# Side-chain substitutions in a minibinder against a phenylalanine-tRNA ligase B5 domain

A tyrosine sits where the hydrophobic part of this site meets a pair of aspartates. It belongs to the target, the B5 domain of the phenylalanine-tRNA ligase beta subunit from Prochlorococcus marinus subsp. pastoris.

Target sequence: LKKILIPLRRERIKKILGPIVIRNENYENNSKLEKRYLTDTEITEKLKLIGCTLNIKEYGWDVEIIPNRSQDLLREIDLIEEIARLIGYDMFDL

Starting binder, 91 residues: MEEFARRLRRFLRERTRGNEELKVYLRELVYLVFTGGPEEEIERVMDEIEENFSEEDVEVARFIFIASFRFAGLPEEEKRRYAREFIEALR

Folding the sequences together gives this model.
Amino acid sequence: LKKILIPLRRERIKKILGPIVIRNENYENNSKLEKRYLTDTEITEKLKLIGCTLNIKEYGWDVEIIPNRSQDLLREIDLIEEIARLIGYDMFDL
Amino acid sequence: MEEFARRLRRFLRERTRGNEELKVYLRELVYLVFTGGPEEEIERVMDEIEENFSEEDVEVARFIFIASFRFAGLPEEEKRRYAREFIEALR
């Protein structure tokens, strides 16, 4: 049984996904959008929900893919897509 | 899905109005991300947008990229149809 290991870079996540958007429900019509980047904790929580094993690295993580996801989690971008999905795509809407 | 696509087309038209140079880059980005183009080319286009345009313009490019994730599970013919519609919104 082969293990699939995907390097996942913190800076690549930031570049592709950008910040999440915080909406001010009290003053929507006049609001300025508040933004912040995902934290390492938020990212690792989502990766753990997928069932992956994580090894902390200087650049981010080496992600060990569980066997039942080895058909669809093949590349770094696949992991980033999963993170976005689990965060919720609408959190990135402008 | 059609509702999101309608909102995306409106967003693209509004955010790029009057910026013909940006539209050229964004049309290329839509093509690459919806047809599964090489990651190197997608990264190059994203880098060029970051180097040459405002942060607000870069936000549009990122949103296109993330939006493509929503369409990833569709049949290829449907992804091509949506890509054509988004490219049209960037005319």
């Amino acid at each position: 049984l082969k293990k699939i290991l995907i390097p996942l870079r913190r800076e690549r996540i930031k570049k592709i996904l950008g910040p999440i958007v915080i909406r001010n429900e009290n003053y929507e019509n006049n609001s300025k959008l508040e933004k912040r980047y995902l934290t390492d904790t938020e990212i690792t929580e989502k990766l753990k929900l997928i069932g992956c094993t994580l090894n902390i690295k200087e650049y981010g993580w080496d992600v060990e893919i569980i066997p039942n996801r080895s058909q669809d989690l093949l590349r770094e971008i696949d992991l980033i897509e999963e993170i976005a999905r689990l965060i919720g795509y609408d959190m990135f809407d402008l | 899905m059609e509702e999101f696509a309608r909102r995306l087309r409106r967003f693209l038209r509004e955010r790029t109005r009057g910026n013909e140079e940006l539209k050229v880059y964004l049309r290329e980005l839509v093509y690459l991300v919806f047809t599964g183009g090489p990651e190197e080319e997608i990264e190059r286009v994203m880098d060029e947008i970051e180097e040459n345009f405002s942060e607000e313009d870069v936000e549009v490019a990122r949103f296109i990229f993330i939006a493509s994730f929503r369409f990833a599970g569709l049949p290829e013919e449907e992804k091509r149809r949506y890509a054509r519609e988004f490219i049209e919104a960037l005319r």

Nothing here has been assayed, so all structures and effects on binding are predictions. The binder lays helix 4 across the target's I16, I77, A84, Y89 and F92, with helix 3 beside the basic R12 and K15 and helix 1 near L94. The starting design is the first running best.

## Step 1: E39Q and E59W

Binder E39 rests against target I77, while binder E59 forms a salt bridge with target K35 and touches L94. With both replaced, predicted affinity drops sharply, and the start remains the running best.

The variant has no reliable modelled pose, so its contacts cannot be read. Lost charge or the bulky indole could be responsible.

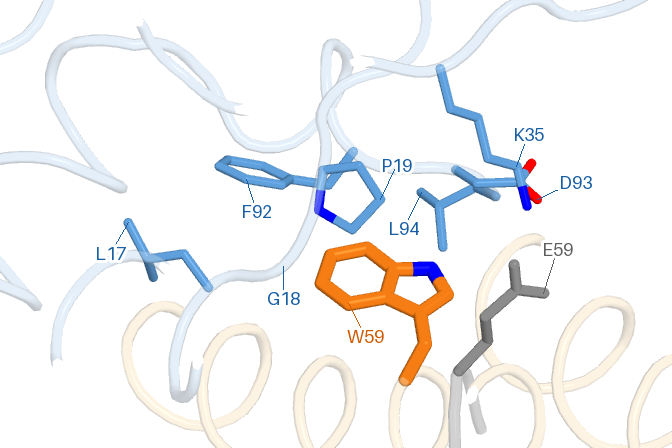
E59W near target P19, K35, F92 and L94, with the old side chain gray, the new one orange and target residues blue. Each close-up shows one of several predicted models, with close polar atoms joined by dashes; only those that persist from model to model count as bonds in the text.

## Step 2: A72S

Binder A72, on helix 4, only grazes target E81. With A72S installed, the design is predicted to be a superior binder and becomes the running best.

The serine hydrogen-bonds to E81, probably helping because it gives the carboxylate a partner while adding little volume.

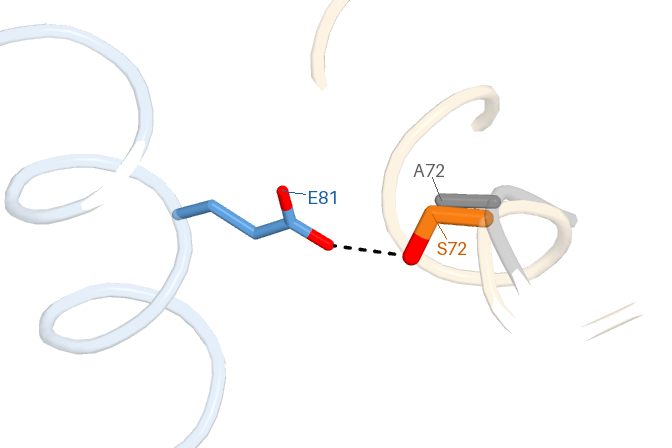
A72S beside target E81.

## Step 3: E59Q

This substitution neutralizes the helix 4 glutamate that pairs with target K35 and touches L94. It renders the binder far less potent in the prediction and is dropped.

Glutamine still hydrogen-bonds to K35 but leaves L94. Binder R62 trades target I16 for a bond to the K15 backbone, and binder F69 loses target I77. Because the size hardly changes, the charge is probably what matters.

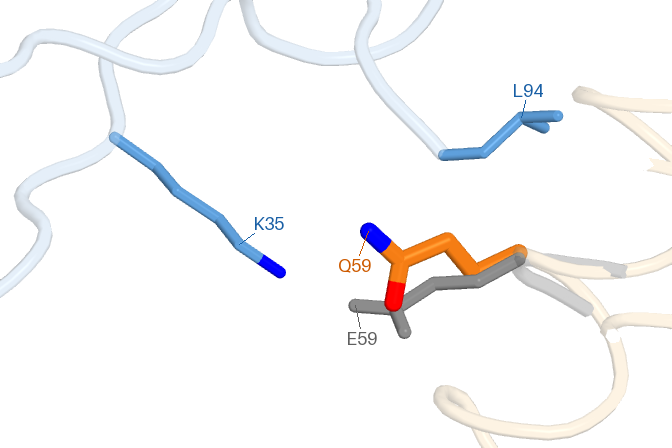
E59Q with target K35 and L94.

## Step 4: F11E

Binder F11, on helix 1, leans on target L94. With glutamate there, computed affinity improves greatly, and F11E is carried forward.

E11 still touches L94. Binder M46 gains target K15, and binder F69 gains I16 and I80, although binder residues 59, 63 and 66 each lose a contact. Removing a ring at the rim may let the center seat better.

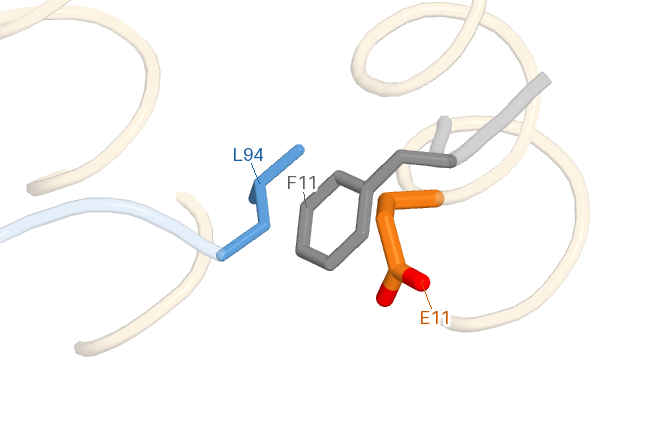
F11E next to target L94.

## Step 5: M46I

Binder M46, on helix 3, lies against target K15. With M46I installed, expect a roughly equivalent binder, so the running best keeps methionine.

Isoleucine preserves the K15 contact, suggesting that either medium-sized hydrophobe can cover the lysine's aliphatic stem. Binder F69 loses target A84 and binder E43 nears the like-charged target E76, at no evident net cost.

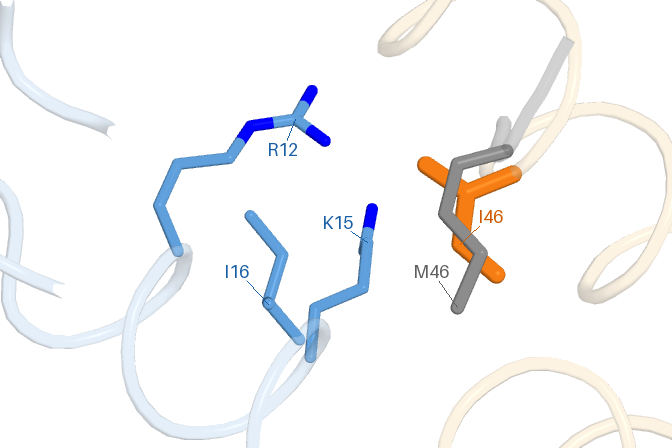
M46I among target R12, K15 and I16.

## Step 6: R7V and E11M

Binder R7 and E11, both on helix 1, contact target L94. Replacing them lowers modelled binding potency, and neither substitution is kept.

M11 holds on to L94, but V7 has no lasting target contact. Binder F63 gains target D93, while binder R70 loses its salt bridge to that aspartate. The broken pair may explain the decline, which cannot be assigned to either substitution alone.

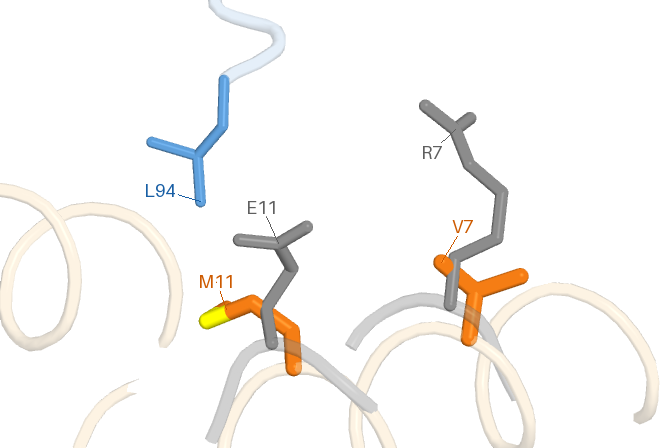
R7V and E11M around target L94.

## Step 7: E11V and R70W

Binder E11 touches target L94, and binder R70, on helix 4, lies on target Y89 while pairing with D90 and D93. Predicted affinity for the double variant is worse, so the running best stands.

V11 retains L94 and W70 retains Y89, but both salt bridges disappear. Their loss is the likeliest cause, though valine may contribute.

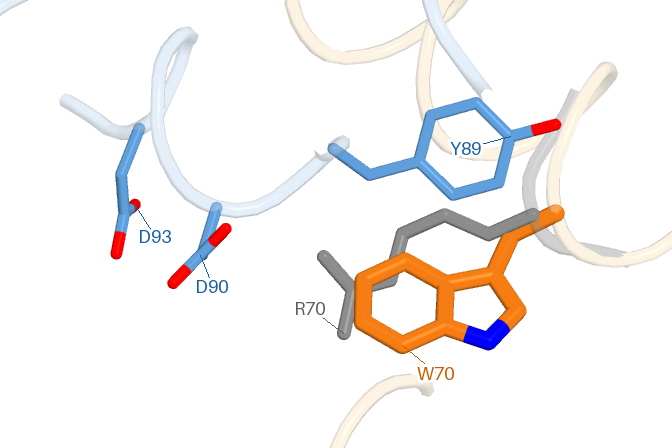
R70W with target Y89, D90 and D93.

## Step 8: F4Y and F63G

Binder F4, on helix 1, contacts target D93, and binder F63, on helix 4, contacts target L94. With both substitutions installed, the model predicts a superior binder, and the pair joins the running best.

Y4 only brushes D93, G63 has no stable target contact, and binder R15 now reaches L94. These contacts do not readily explain the gain, particularly as glycine usually destabilizes a helix.

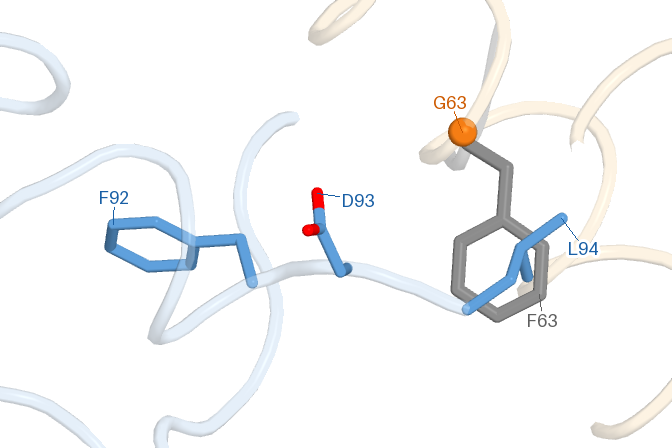
F63G near target F92, D93 and L94.

## Step 9: G63W

Binder G63 has no side chain to offer the target. G63W renders the binder neither more nor less potent in the prediction, and glycine stays.

The indole meets target L94, as do binder R7 and L8, while binder R15 lets go of it. R7 also pairs with target D93. Extra contacts at this end of the domain seem to be worth little.

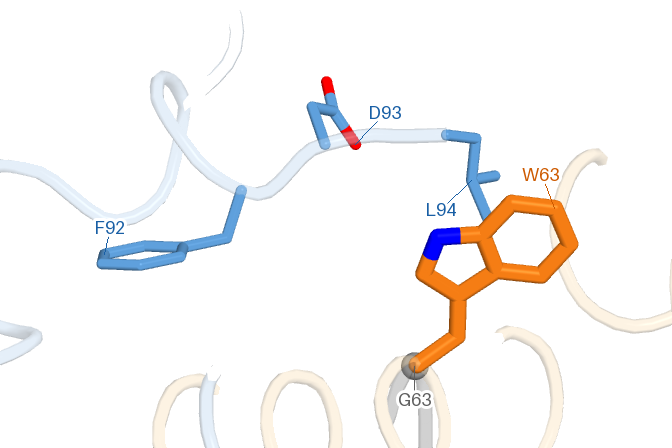
G63W near target F92, D93 and L94.

## Step 10: R62W

Binder R62, on helix 4, hydrogen-bonds to the backbone of target K15 and lies along I16 and G18. With tryptophan, computed affinity worsens, so arginine is retained.

W62 keeps the backbone bond but covers L17, G18 and P19. Binder F65 loses target I77, and target D93 swaps its salt bridge from binder R70 to R15 while coming close to binder E59. The rigid ring may push the interface into a poorer fit.

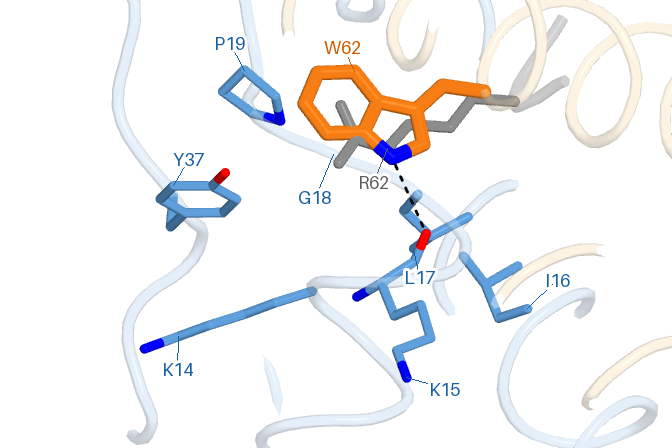
R62W along target K15, I16, L17, G18 and P19.

## Step 11: M46W

This substitution enlarges the methionine that sits against target K15. With M46W installed, the design is expected to be a far inferior binder and is set aside.

Tryptophan touches both K15 and I16, but binder D47 loses its salt bridge to K15 and binder E39 separates from target I77. The indole probably wedges helix 3 away from the target.

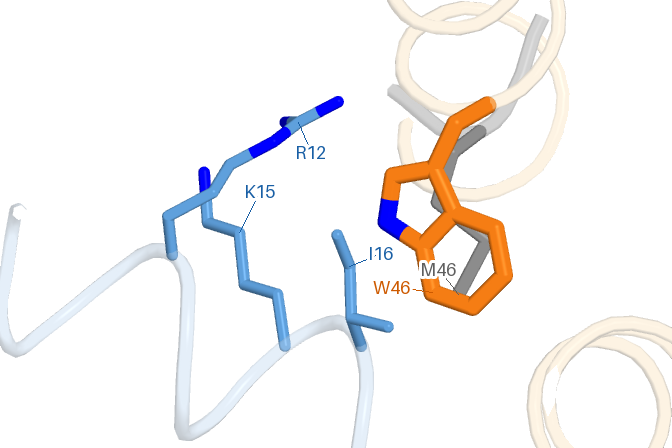
M46W among target R12, K15 and I16.

## Step 12: Y4N

Binder Y4 makes only glancing contact with target D93. Y4N leaves predicted potency about the same, and the running best keeps tyrosine.

N4 has no persistent target contact, and binder R15, I66 and F69 lose target L94, Y89 and A84, respectively. A ring at position 4 appears dispensable.

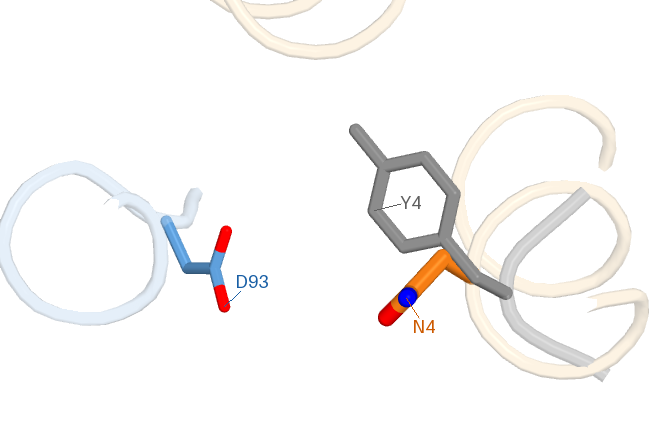
Y4N beside target D93.

## Step 13: E39F

Binder E39, on helix 3, touches target I77 and hydrogen-bonds to its backbone, despite the nearby negative charge of E76. With phenylalanine, modelled affinity falls steeply, so glutamate stays.

The ring contacts target R12 and I77 but cannot make the hydrogen bond, and binder M46 loses target K15. The backbone bond apparently outweighs any relief from charge repulsion.

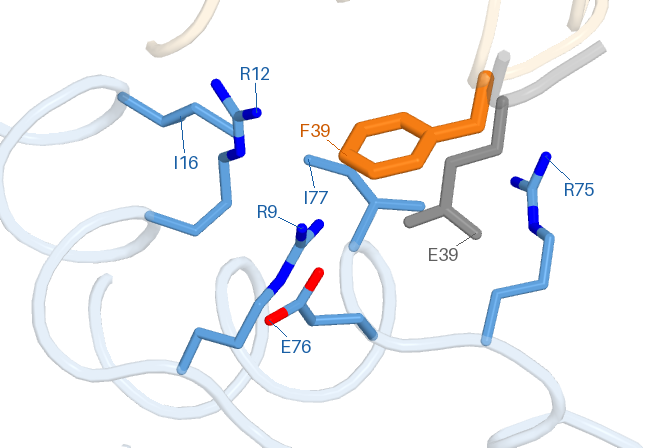
E39F with target R12, E76 and I77.

## Step 14: F65V

Binder F65, on helix 4, covers target I16 and I77. With F65V installed, the prediction is for a roughly equivalent binder, and the running best is unchanged.

Valine scarcely reaches I16. Binder M46 shifts from target K15 onto I16, binder E50 stops packing against K15, and binder E39 gains target E76. The methionine's shift may compensate for the missing ring.

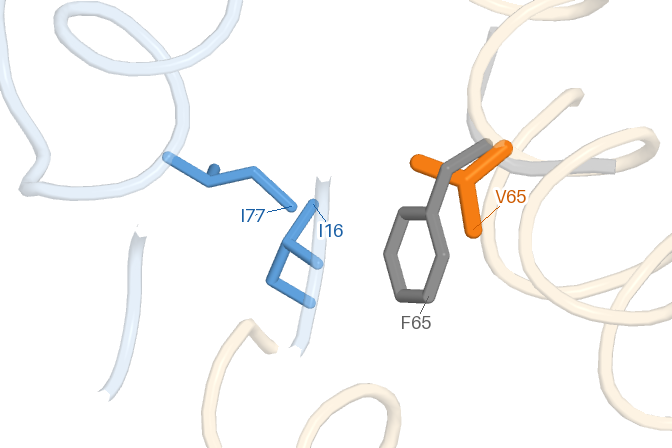
F65V with target I16 and I77.

## Step 15: R70Y

Binder R70 combines packing against target Y89 with salt bridges to D90 and D93. R70Y renders the binder less potent in the model and is not kept.

Tyrosine preserves only the Y89 contact, and binder R15 leaves target L94. This single substitution supports the inference that the aspartates want a positive partner.

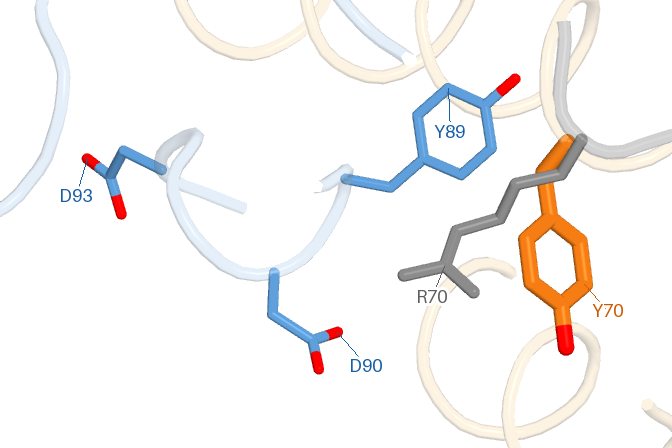
R70Y with target Y89, D90 and D93.

## Step 16: R70H

Histidine now replaces the same arginine, which spans target Y89, D90 and D93. Predicted affinity is far worse, and R70 remains.

H70 touches Y89 without either salt bridge, and binder I66 loses Y89. Being short and mostly neutral, histidine may sacrifice packing as well as charge, which could explain why it costs more than tyrosine.

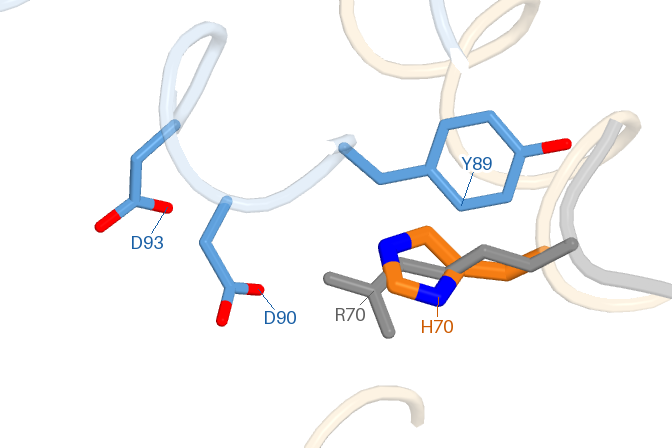
R70H with target Y89, D90 and D93.

## Step 17: F69Y and S72K

Binder F69 nestles among target I16, I77, I80, E81, A84 and Y89, while binder S72 hydrogen-bonds to E81. With both substitutions installed, expect a far inferior binder; neither is carried forward.

K72 forms a salt bridge with E81, but Y69 loses the isoleucines. A hydroxyl is plausibly unwelcome in this hydrophobic pocket, although the long lysine could also displace helix 4.

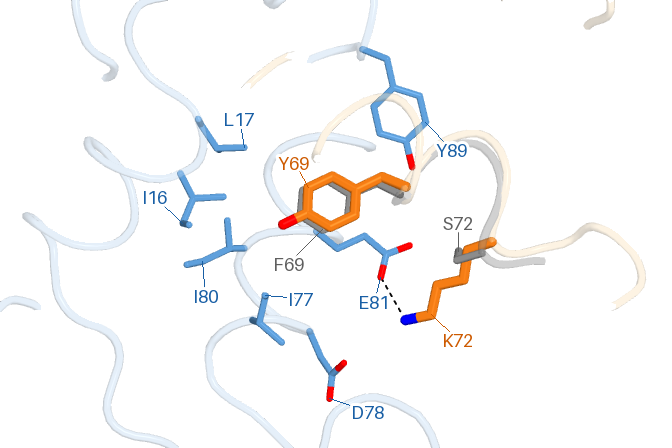
F69Y and S72K with target I16, I77, I80, E81 and Y89.

## Step 18: M46R

This substitution puts a positive charge where binder M46 meets target K15. It renders the binder far less potent in the prediction, so methionine stays.

R46 bonds to the K15 backbone and touches I16, but binder E39 loses its hold on target I77. New contacts from binder R7 to target D93 and binder I66 to target L17 do not compensate. As with tryptophan, size probably dislodges helix 3, and the basic surroundings may add repulsion.

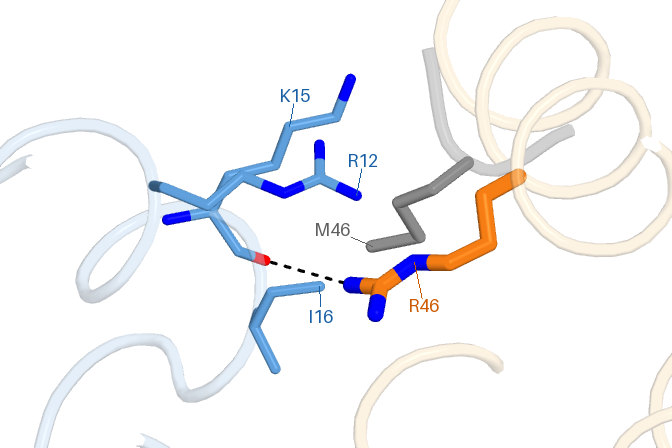
M46R among target R12, K15 and I16.

## The overall best design

The best design comes from step 8 and carries F4Y, F11E, F63G and A72S. It is predicted to bind far better than the start.

Final sequence: MEEYARRLRRELRERTRGNEELKVYLRELVYLVFTGGPEEEIERVMDEIEENFSEEDVEVARGIFIASFRFSGLPEEEKRRYAREFIEALR

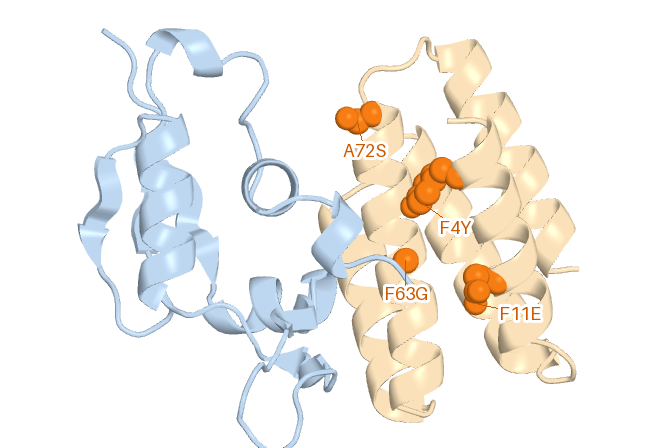
The final complex, with the target pale blue, the binder pale orange and side chains that differ from the start as orange spheres.

## What this target wants from a binder

The predictions favor a hydrophobic center on helix 4 with specific polar partners around it. Binder F69 fills the pocket lined by target I16, I77 and I80, supported by binder I66, while position 65 accepts phenylalanine or valine. Serine at 72 suits target E81, arginine at 70 suits D90 and D93, and glutamate at 59 suits K35. At 62, arginine is preferred to tryptophan.

On helix 3, they favor glutamate at 39 for the target's I77 backbone and a medium-sized hydrophobe at 46. Binder E43, D47 and E50 complement target R9, R12 and K15, though no step varies them. At the rim, position 11 does much better with glutamate than phenylalanine, while 4 and 63 tolerate quite different side chains.

The predictions argue against neutralizing 59 or 70, putting a ring at 39, enlarging 46, or combining tyrosine at 69 with lysine at 72. In these models, a new contact seldom repays the loss of an existing polar anchor.